# Shaping a nanobody against a Planctomycetia transcriptional regulator

The surface we are covering belongs to a transcriptional regulator from Planctomycetia. It is largely helical and rich in charges, with some exposed hydrophobic side chains. Our binder is a nanobody, and both chains are numbered sequentially, without antibody numbering.

Here is the target: MTTFGKRLRELRKERDLSQKALAEKVAINFTYLSKIETERLDFAQFPSEELICKLASVLDTDKDELLILAKKIPAKIKERVFERPEVFAALADCDDKTLDSLISQIGKPHRKKLKTV

And here is the starting binder: QVQLVESGGGLVQAGGSLRLSCTASGRTSSSYNYAWFRQAPGKEREFLATVFTLNGRPYYMDSVKGRFTISRDKGKNTVYLQMDSLKPEDTAVYYCTAGKGFSREVDYWGQGTQVTVSS

Backbone model:
Amino acid sequence: MTTFGKRLRELRKERDLSQKALAEKVAINFTYLSKIETERLDFAQFPSEELICKLASVLDTDKDELLILAKKIPAKIKERVFERPEVFAALADCDDKTLDSLISQIGKPHRKKLKTV
Amino acid sequence: QVQLVESGGGLVQAGGSLRLSCTASGRTSSSYNYAWFRQAPGKEREFLATVFTLNGRPYYMDSVKGRFTISRDKGKNTVYLQMDSLKPEDTAVYYCTAGKGFSREVDYWGQGTQVTVSS
């Protein structure tokens, strides 16, 4: 897995945005953004979930990816953990082979989007 | 706005192989998760496989596990479906999709490519 800083830099470059332009769009200091991307932050300076979501929105990218790289749990997953803690406790003890087997048994998505014609 | 174009479909004998390709264009992102679905005549669209961008892990439905392999060329916004040991029941229109997040929700659908497996 890549790091949050490296991934943010990749996604910014995909949009042809300078660090300065991105910092302006999310209303942060340019030097702060540079430190995020080069991983030169103290723990207390690490981006908030709110800032991470703004970055994902401006870059039109997957906020869940950025949140996980930032060691933050997306709200949908966190809510399910609170509702069914016994399930996640059991999953935490599973090896990767068992997790892969479980995933292949999961059927249809929770929510279906039909193709519009 | 993202557009997905599938290719590589066609007619193949049972037991044969095909490789489908899907190329994304427009306002793409390396953060999209790509998936393959199919729809046989008279049936609902069926999710087949996806690969997560975050950790590169593929997963497959039991109906295709061991026969189909999904892969991705991150640098070219292209995803592949290698289909081996094809059976007549694999006959369908195959769709490439793109979406964000960990769910199998679909933000964009391709036009589809026909795969026909003869006896």
């Amino acid at each position: 897995m890549t790091t949050f800083g490296k991934r943010l830099r990749e996604l910014r470059k995909e949009r042809d945005l300078s660090q300065k332009a991105l910092a302006e769009k999310v209303a942060i200091n340019f030097t702060y953004l540079s430190k995020i991307e080069t991983e030169r932050l103290d723990f207390a300076q690490f981006p908030s979930e709110e800032l991470i979501c703004k970055l994902a929105s401006v870059l039109d990218t997957d906020k869940d990816e950025l949140l996980i790289l930032a060691k933050k749990i997306p709200a949908k997953i966190k809510e399910r953990v609170f509702e069914r803690p016994e399930v996640f406790a059991a999953l935490a003890d599973c090896d990767d082979k068992t997790l892969d087997s479980l995933i292949s048994q999961i059927g249809k998505p929770h929510r279906k989007k039909l193709k519009t014609v | 706005q993202v557009q997905l174009v599938e290719s590589g479909g066609g007619l193949v004998q049972a037991g044969g192989s095909l490789r489908l390709s899907c190329t994304a264009s427009g306002r793409t992102s390396s953060s999209y998760n790509y998936a393959w679905f199919r729809q046989a005549p008279g049936k609902e669209r069926e999710f087949l496989a996806t690969v997560f961008t975050l950790n590169g892990r593929p997963y497959y439905m039991d109906s295709v596990k061991g026969r189909f392999t999904i892969s991705r060329d991150k640098g070219k916004n292209t995803v592949y479906l290698q289909m081996d040991s094809l059976k007549p029941e694999d006959t369908a229109v195959y769709y490439c999709t793109a979406g964000k997040g960990f769910s199998r929700e679909v933000d964009y659908w391709g036009q589809g490519t026909q795969v026909t497996v003869s006896s």

The binder's CDR1 loop lies against target R7, E14 and R15. CDR2 reaches target I68 and L69, while CDR3 meets the stretch from target D60 to I68 and the tail. Every structure is modeled, so every binding effect is a prediction. We compare each mutant with the best design so far.

## 1. S31→Q and F102→H

The S31→Q, F102→H mutant is predicted to lose much of its affinity. Binder S31 hydrogen-bonds to the backbone of target D62, and binder F102 rests against target D64 and I68. The mutant finds no reliable placement, and we cannot separate the substitutions' effects. We keep the starting design.

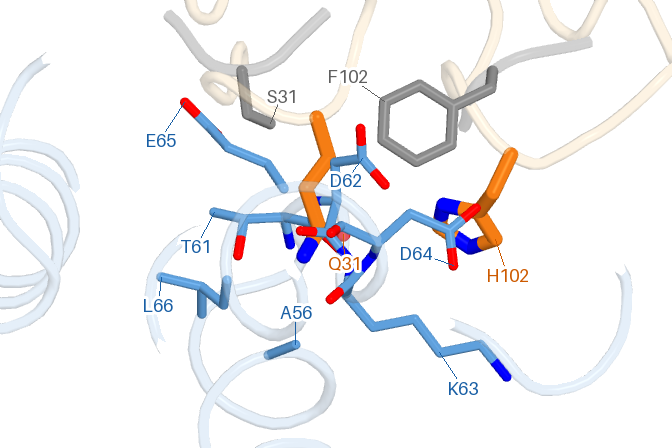
S31→Q and F102→H, overlaid on the earlier pose near target D62 and D64, with old side chains gray, new ones orange and target residues blue. In every panel, a dashed line is a polar contact in that particular model; some don't hold up in repeat predictions, and the text doesn't count them.

## 2. T53→W

Given T53→W in CDR2, the binder is predicted to bind better. Threonine only grazes target R7 and E65. Tryptophan lies against both, reaches target L69 and hydrogen-bonds to E65, so its large ring probably fills unused space. The pose shifts, rearranging CDR1 contacts. This becomes the best design so far.

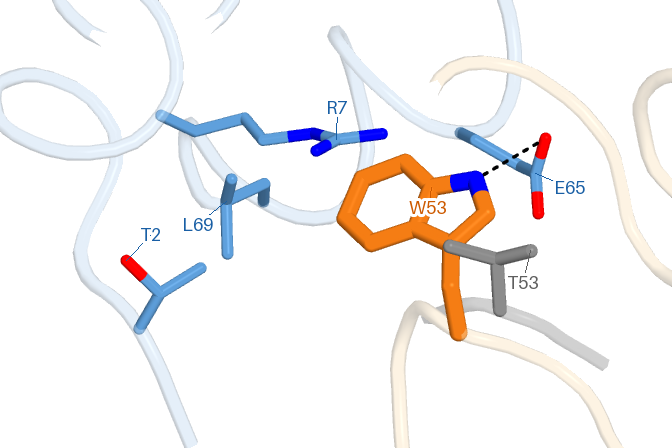
T53→W beside target R7, E65 and L69.

## 3. L54→V and R104→L

When we model L54→V with R104→L, the complex is destabilized. Valine still touches target I68 and L69 and adds E65. In CDR3, leucine keeps target P109 but gives up arginine's contacts with K108 and H110. Either substitution could be responsible, and we keep neither.

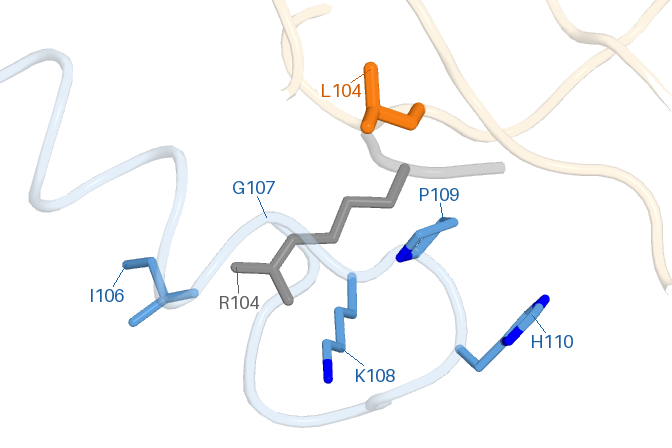
R104→L beside target K108, P109 and H110.

## 4. L54→N

With L54→N in place, predicted binding is far weaker, and no trustworthy pose emerges. Leucine sits against target I68 and L69. Asparagine is similar in size but polar, so this patch probably needs a hydrophobic partner. Leucine stays.

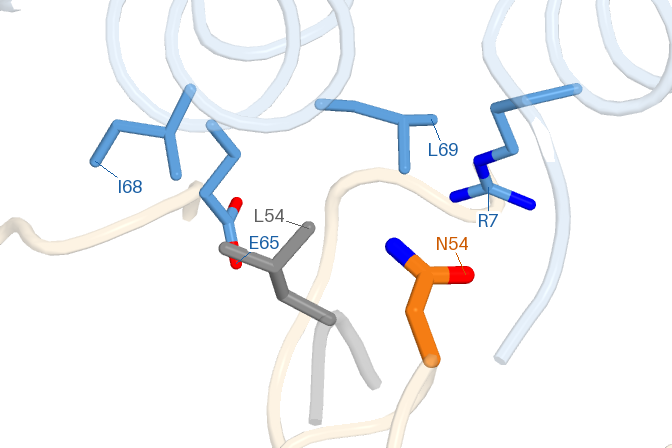
L54→N overlaid on the earlier pose near target I68 and L69.

## 5. G26→Y

The G26→Y mutant roughly keeps its predicted affinity. Glycine brushes target E14, and tyrosine merely brushes target D60. This edge of CDR1 seems to offer the ring little to hold, and we leave it unchanged.

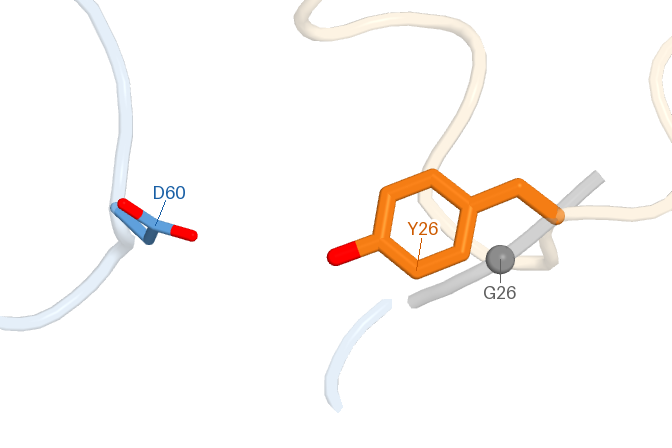
G26→Y near target D60.

## 6. S30→A

If the binder receives S30→A, it is expected to bind much as before. Alanine loses serine's side-chain hydrogen bond to target E14, but its backbone still bonds to target R7 and E14. The hydroxyl looks dispensable, though with no gain we retain serine.

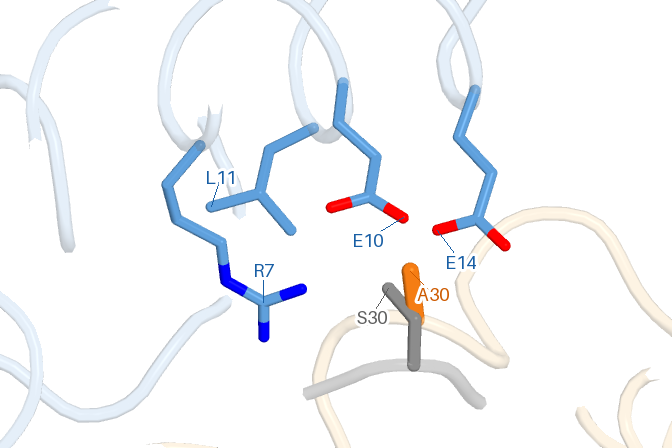
S30→A beside target R7 and E14.

## 7. R104→P

Modeling R104→P leaves the complex about as stable. Arginine runs along target K108, P109 and H110, while proline touches target R111 instead. Those particular tail contacts apparently contribute little. We stay with arginine.

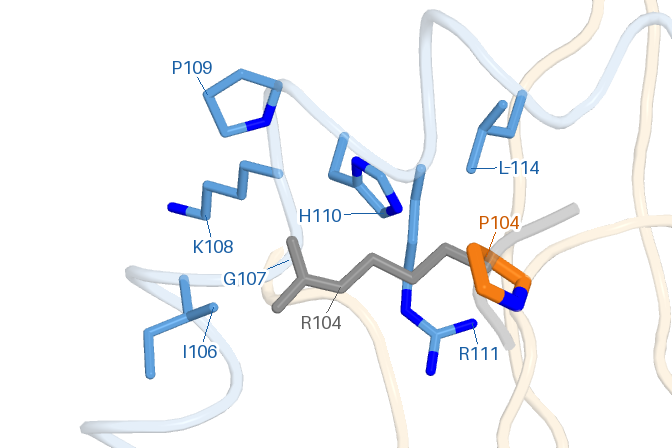
R104→P beside target K108 through R111.

## 8. F102→R and R104→S

Once F102→R and R104→S are introduced, computed binding falls sharply, with no credible pose. Phenylalanine lies across target D64, E65 and I68. Since position 104 tolerates proline, losing that ring is the likelier cause, even with acids nearby to welcome arginine. We drop both.

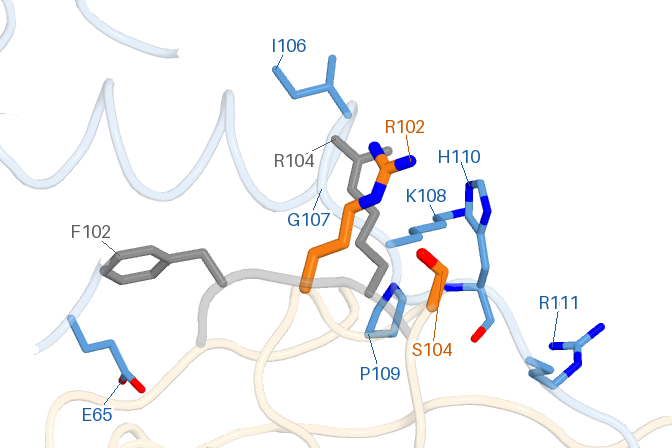
F102→R and R104→S overlaid on the earlier pose near target E65 and I106 through R111.

## 9. S30→L and E105→D

The S30→L, E105→D mutant gains predicted affinity. Leucine preserves the backbone bonds to target R7 and E14 and settles against target E10 and E14, whose carbon stems can suit a nonpolar neighbor. In CDR3, the shorter aspartate loses glutamate's salt bridge to target K112 and has no lasting contact. We cannot divide the credit, and both carry forward.

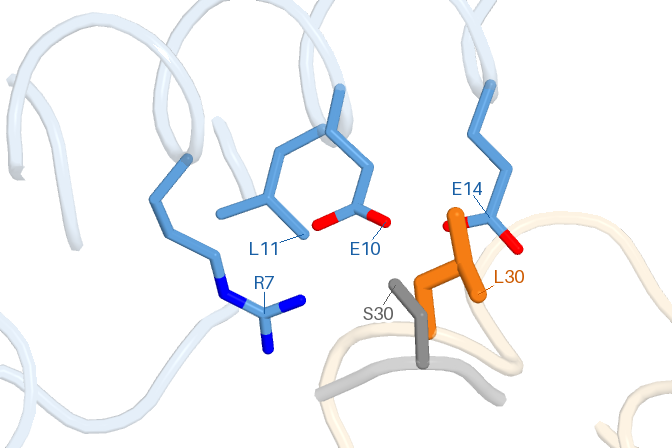
S30→L beside target R7, E10, L11 and E14.

## 10. K100→R and R104→F

Given K100→R and R104→F, the binder is predicted to bind about the same. Arginine at 100 preserves lysine's salt bridge and hydrogen bond to target D60, though not its contact with T61. Phenylalanine at 104 trades target G107 for P109. We keep neither.

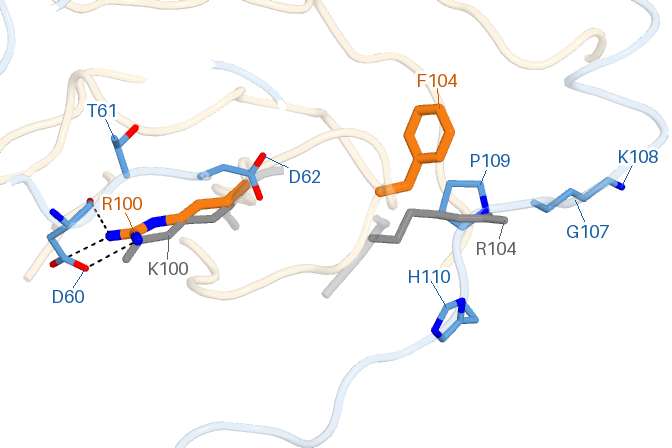
K100→R and R104→F near target D60 and P109.

## 11. T28→N and K100→R

When T28→N and K100→R are modeled together, stability hardly changes. Asparagine adds hydrogen bonds to target R15 and D60, which threonine only touches, and arginine again pairs with D60. Other contacts come and go, perhaps offsetting the new bonds. The best design so far stands.

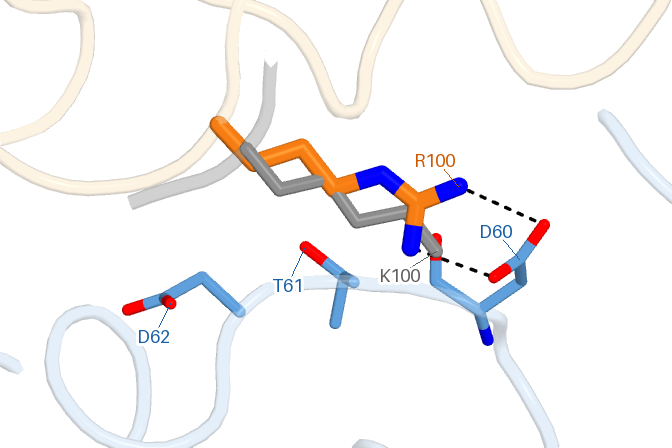
K100→R beside target D60, T61 and D62.

## 12. K100→H

With K100→H, the binder is expected to hold far more loosely, and it has no dependable pose. Lysine and arginine both form a salt bridge with target D60. Histidine is shorter and mostly uncharged, so it probably cannot. Lysine stays.

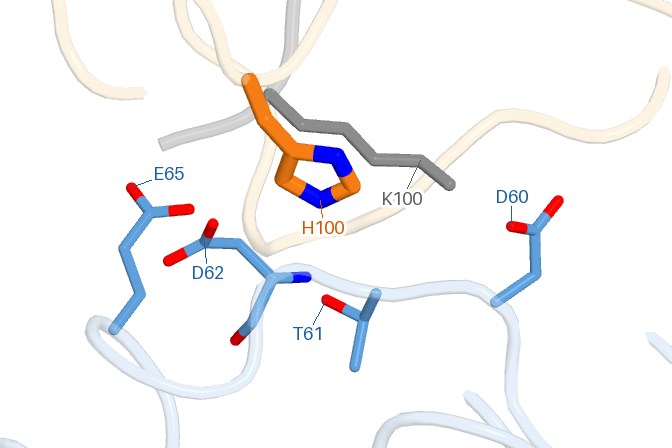
K100→H overlaid on the earlier pose near target D60.

## 13. T28→N and S29→V

The T28→N, S29→V mutant improves in predicted affinity. Asparagine stays against target R15 and hydrogen-bonds to D60. Valine loses serine's side-chain bond to target E14 but keeps the backbone bond. T28→N brought no gain alongside K100→R, so valine or the combination may matter, though the contacts do not settle it. Both carry forward.

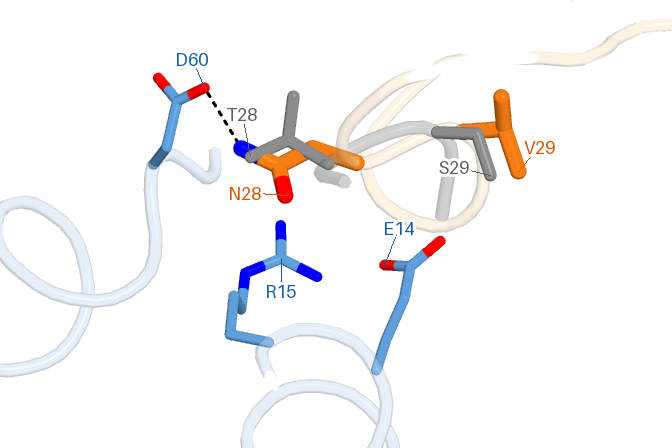
T28→N and S29→V beside target E14, R15 and D60.

## 14. W53→Q and G101→V

If we make W53→Q and G101→V, the binder is predicted to bind far worse. Glutamine only skims target E65, surrendering tryptophan's broad contact. Valine loses glycine's backbone bond to the same glutamate and just grazes target D62. The pose shifts, and we discard both.

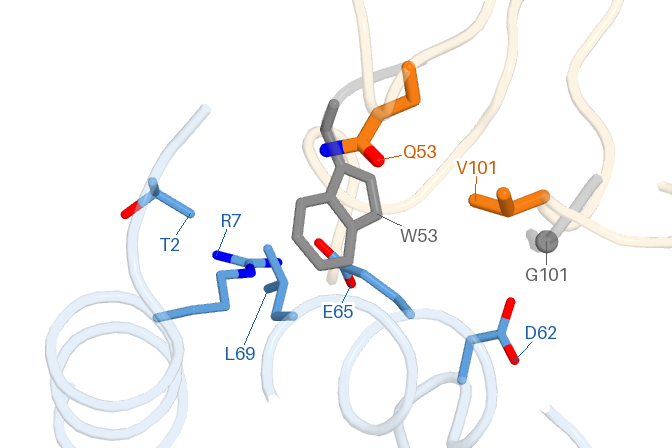
W53→Q and G101→V near target R7, D62, E65 and L69.

## 15. W53→T

Modeling the reversal, W53→T, destabilizes the complex. Threonine scarcely reaches target R7 and loses E65 and L69, while binder G101 also loses its bond to E65. This again suggests that the ring itself matters, so tryptophan stays.

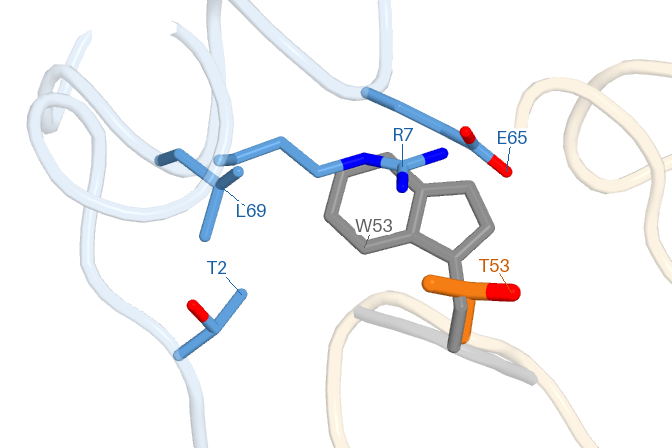
W53→T beside target R7, E65 and L69.

## 16. N33→Q

Once N33→Q is made in CDR1, predicted binding is much looser. Both amides hydrogen-bond to target E65, so the contacts do not explain the drop. The extra length may simply fit poorly. We keep asparagine.

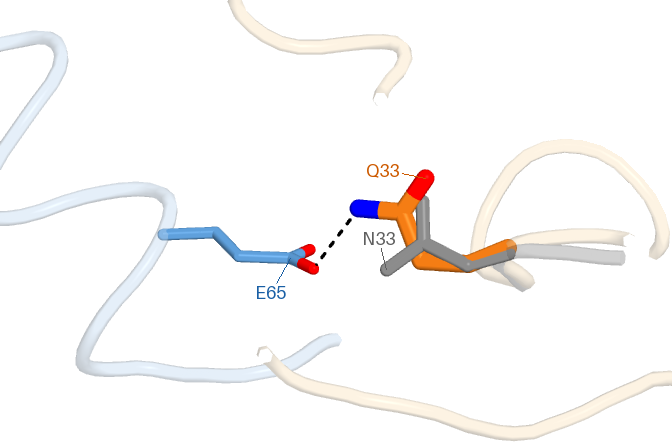
N33→Q beside target E65.

## 17. W53→L and F102→E

The W53→L, F102→E mutant suffers a large loss of predicted affinity and has no convincing pose. Both rings flanking target E65 are gone. Leucine cannot supply tryptophan's hydrogen bond, and glutamate may be repelled by target D64 and E65. Neither is kept.

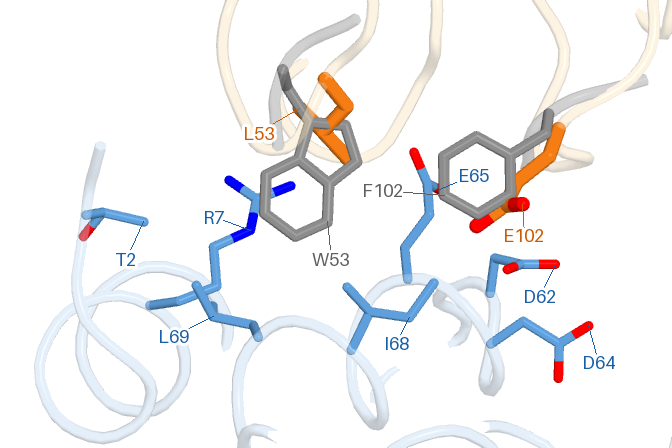
W53→L and F102→E overlaid on the earlier pose near target D64, E65, I68 and L69.

## 18. N33→E and L54→M

Given N33→E and L54→M, the binder is expected to bind much worse. Methionine retains leucine's contacts with target M1, I68 and L69 and adds E65. Glutamate replaces a hydrogen bond to target E65 with a like charge. It is the likelier culprit, though glutamine's result suggests length could matter too. We drop both.

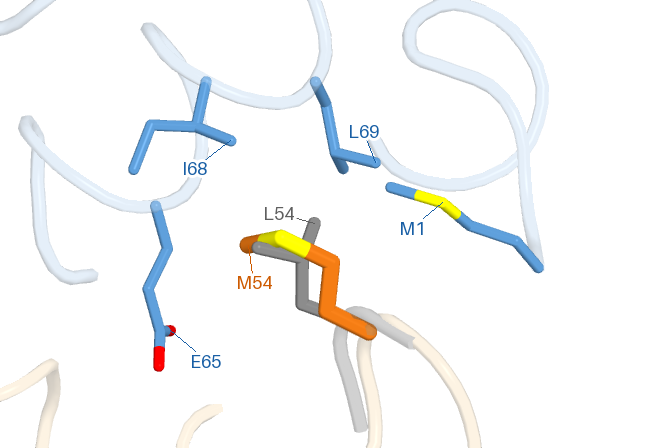
L54→M beside target M1, E65, I68 and L69.

## 19. L30→M and Y59→K

When we model L30→M with Y59→K, the complex is strongly destabilized and its pose is uncertain. Leucine lies against target E10 and E14. Tyrosine, in CDR2, rests on target I103 and S104 and hydrogen-bonds to their backbone. Replacing it is the bigger chemical change, but neither substitution is tested alone. Both are set aside.

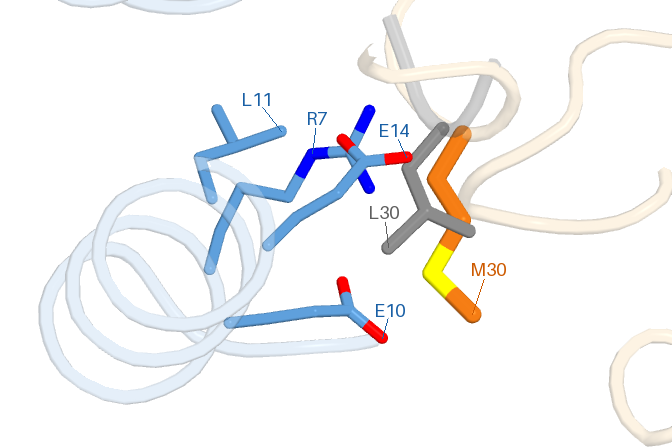
L30→M overlaid on the earlier pose near target E10 and E14.

## What this target wants

The best design overall is mutant 13, carrying T28→N, S29→V, S30→L, T53→W and E105→D. It is predicted to bind far better than the start, with a confidently modeled interface.

Here is its sequence: QVQLVESGGGLVQAGGSLRLSCTASGRNVLSYNYAWFRQAPGKEREFLATVFWLNGRPYYMDSVKGRFTISRDKGKNTVYLQMDSLKPEDTAVYYCTAGKGFSRDVDYWGQGTQVTVSS

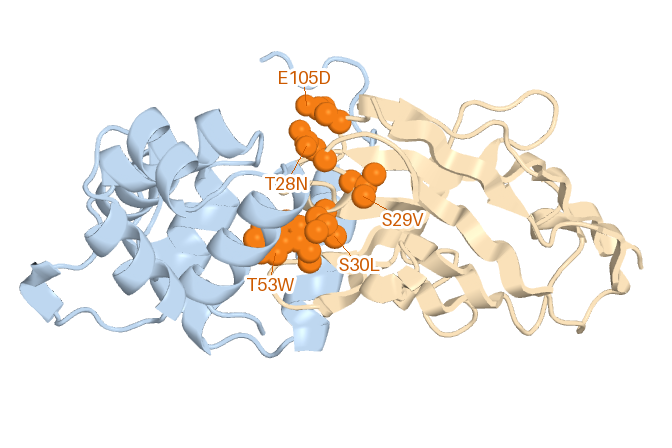
The final complex, with the target pale blue, the binder pale orange and changed side chains as orange spheres.

The predictions favor a large aromatic at binder position 53, spanning target R7, E65 and L69, and hydrophobic leucine at 54 against target I68 and L69. They favor a long positive side chain at 100 for target D60, and the compact amide of N33 for target E65. Binder F102, G101 and Y59 look worth preserving, although they are only ever changed alongside other residues.

In CDR1, the models favor N28 beside target R15 and D60, with nonpolar V29 and L30 keeping their backbone bonds to target E14. These gains come from paired substitutions, so individual credit remains open. Binder positions 26 and 104 appear more forgiving.

The predictions argue against shrinking binder residue 53, making 54 polar, lengthening 33 or removing the charge at 100. They also suggest keeping acidic side chains away from target D64 and E65.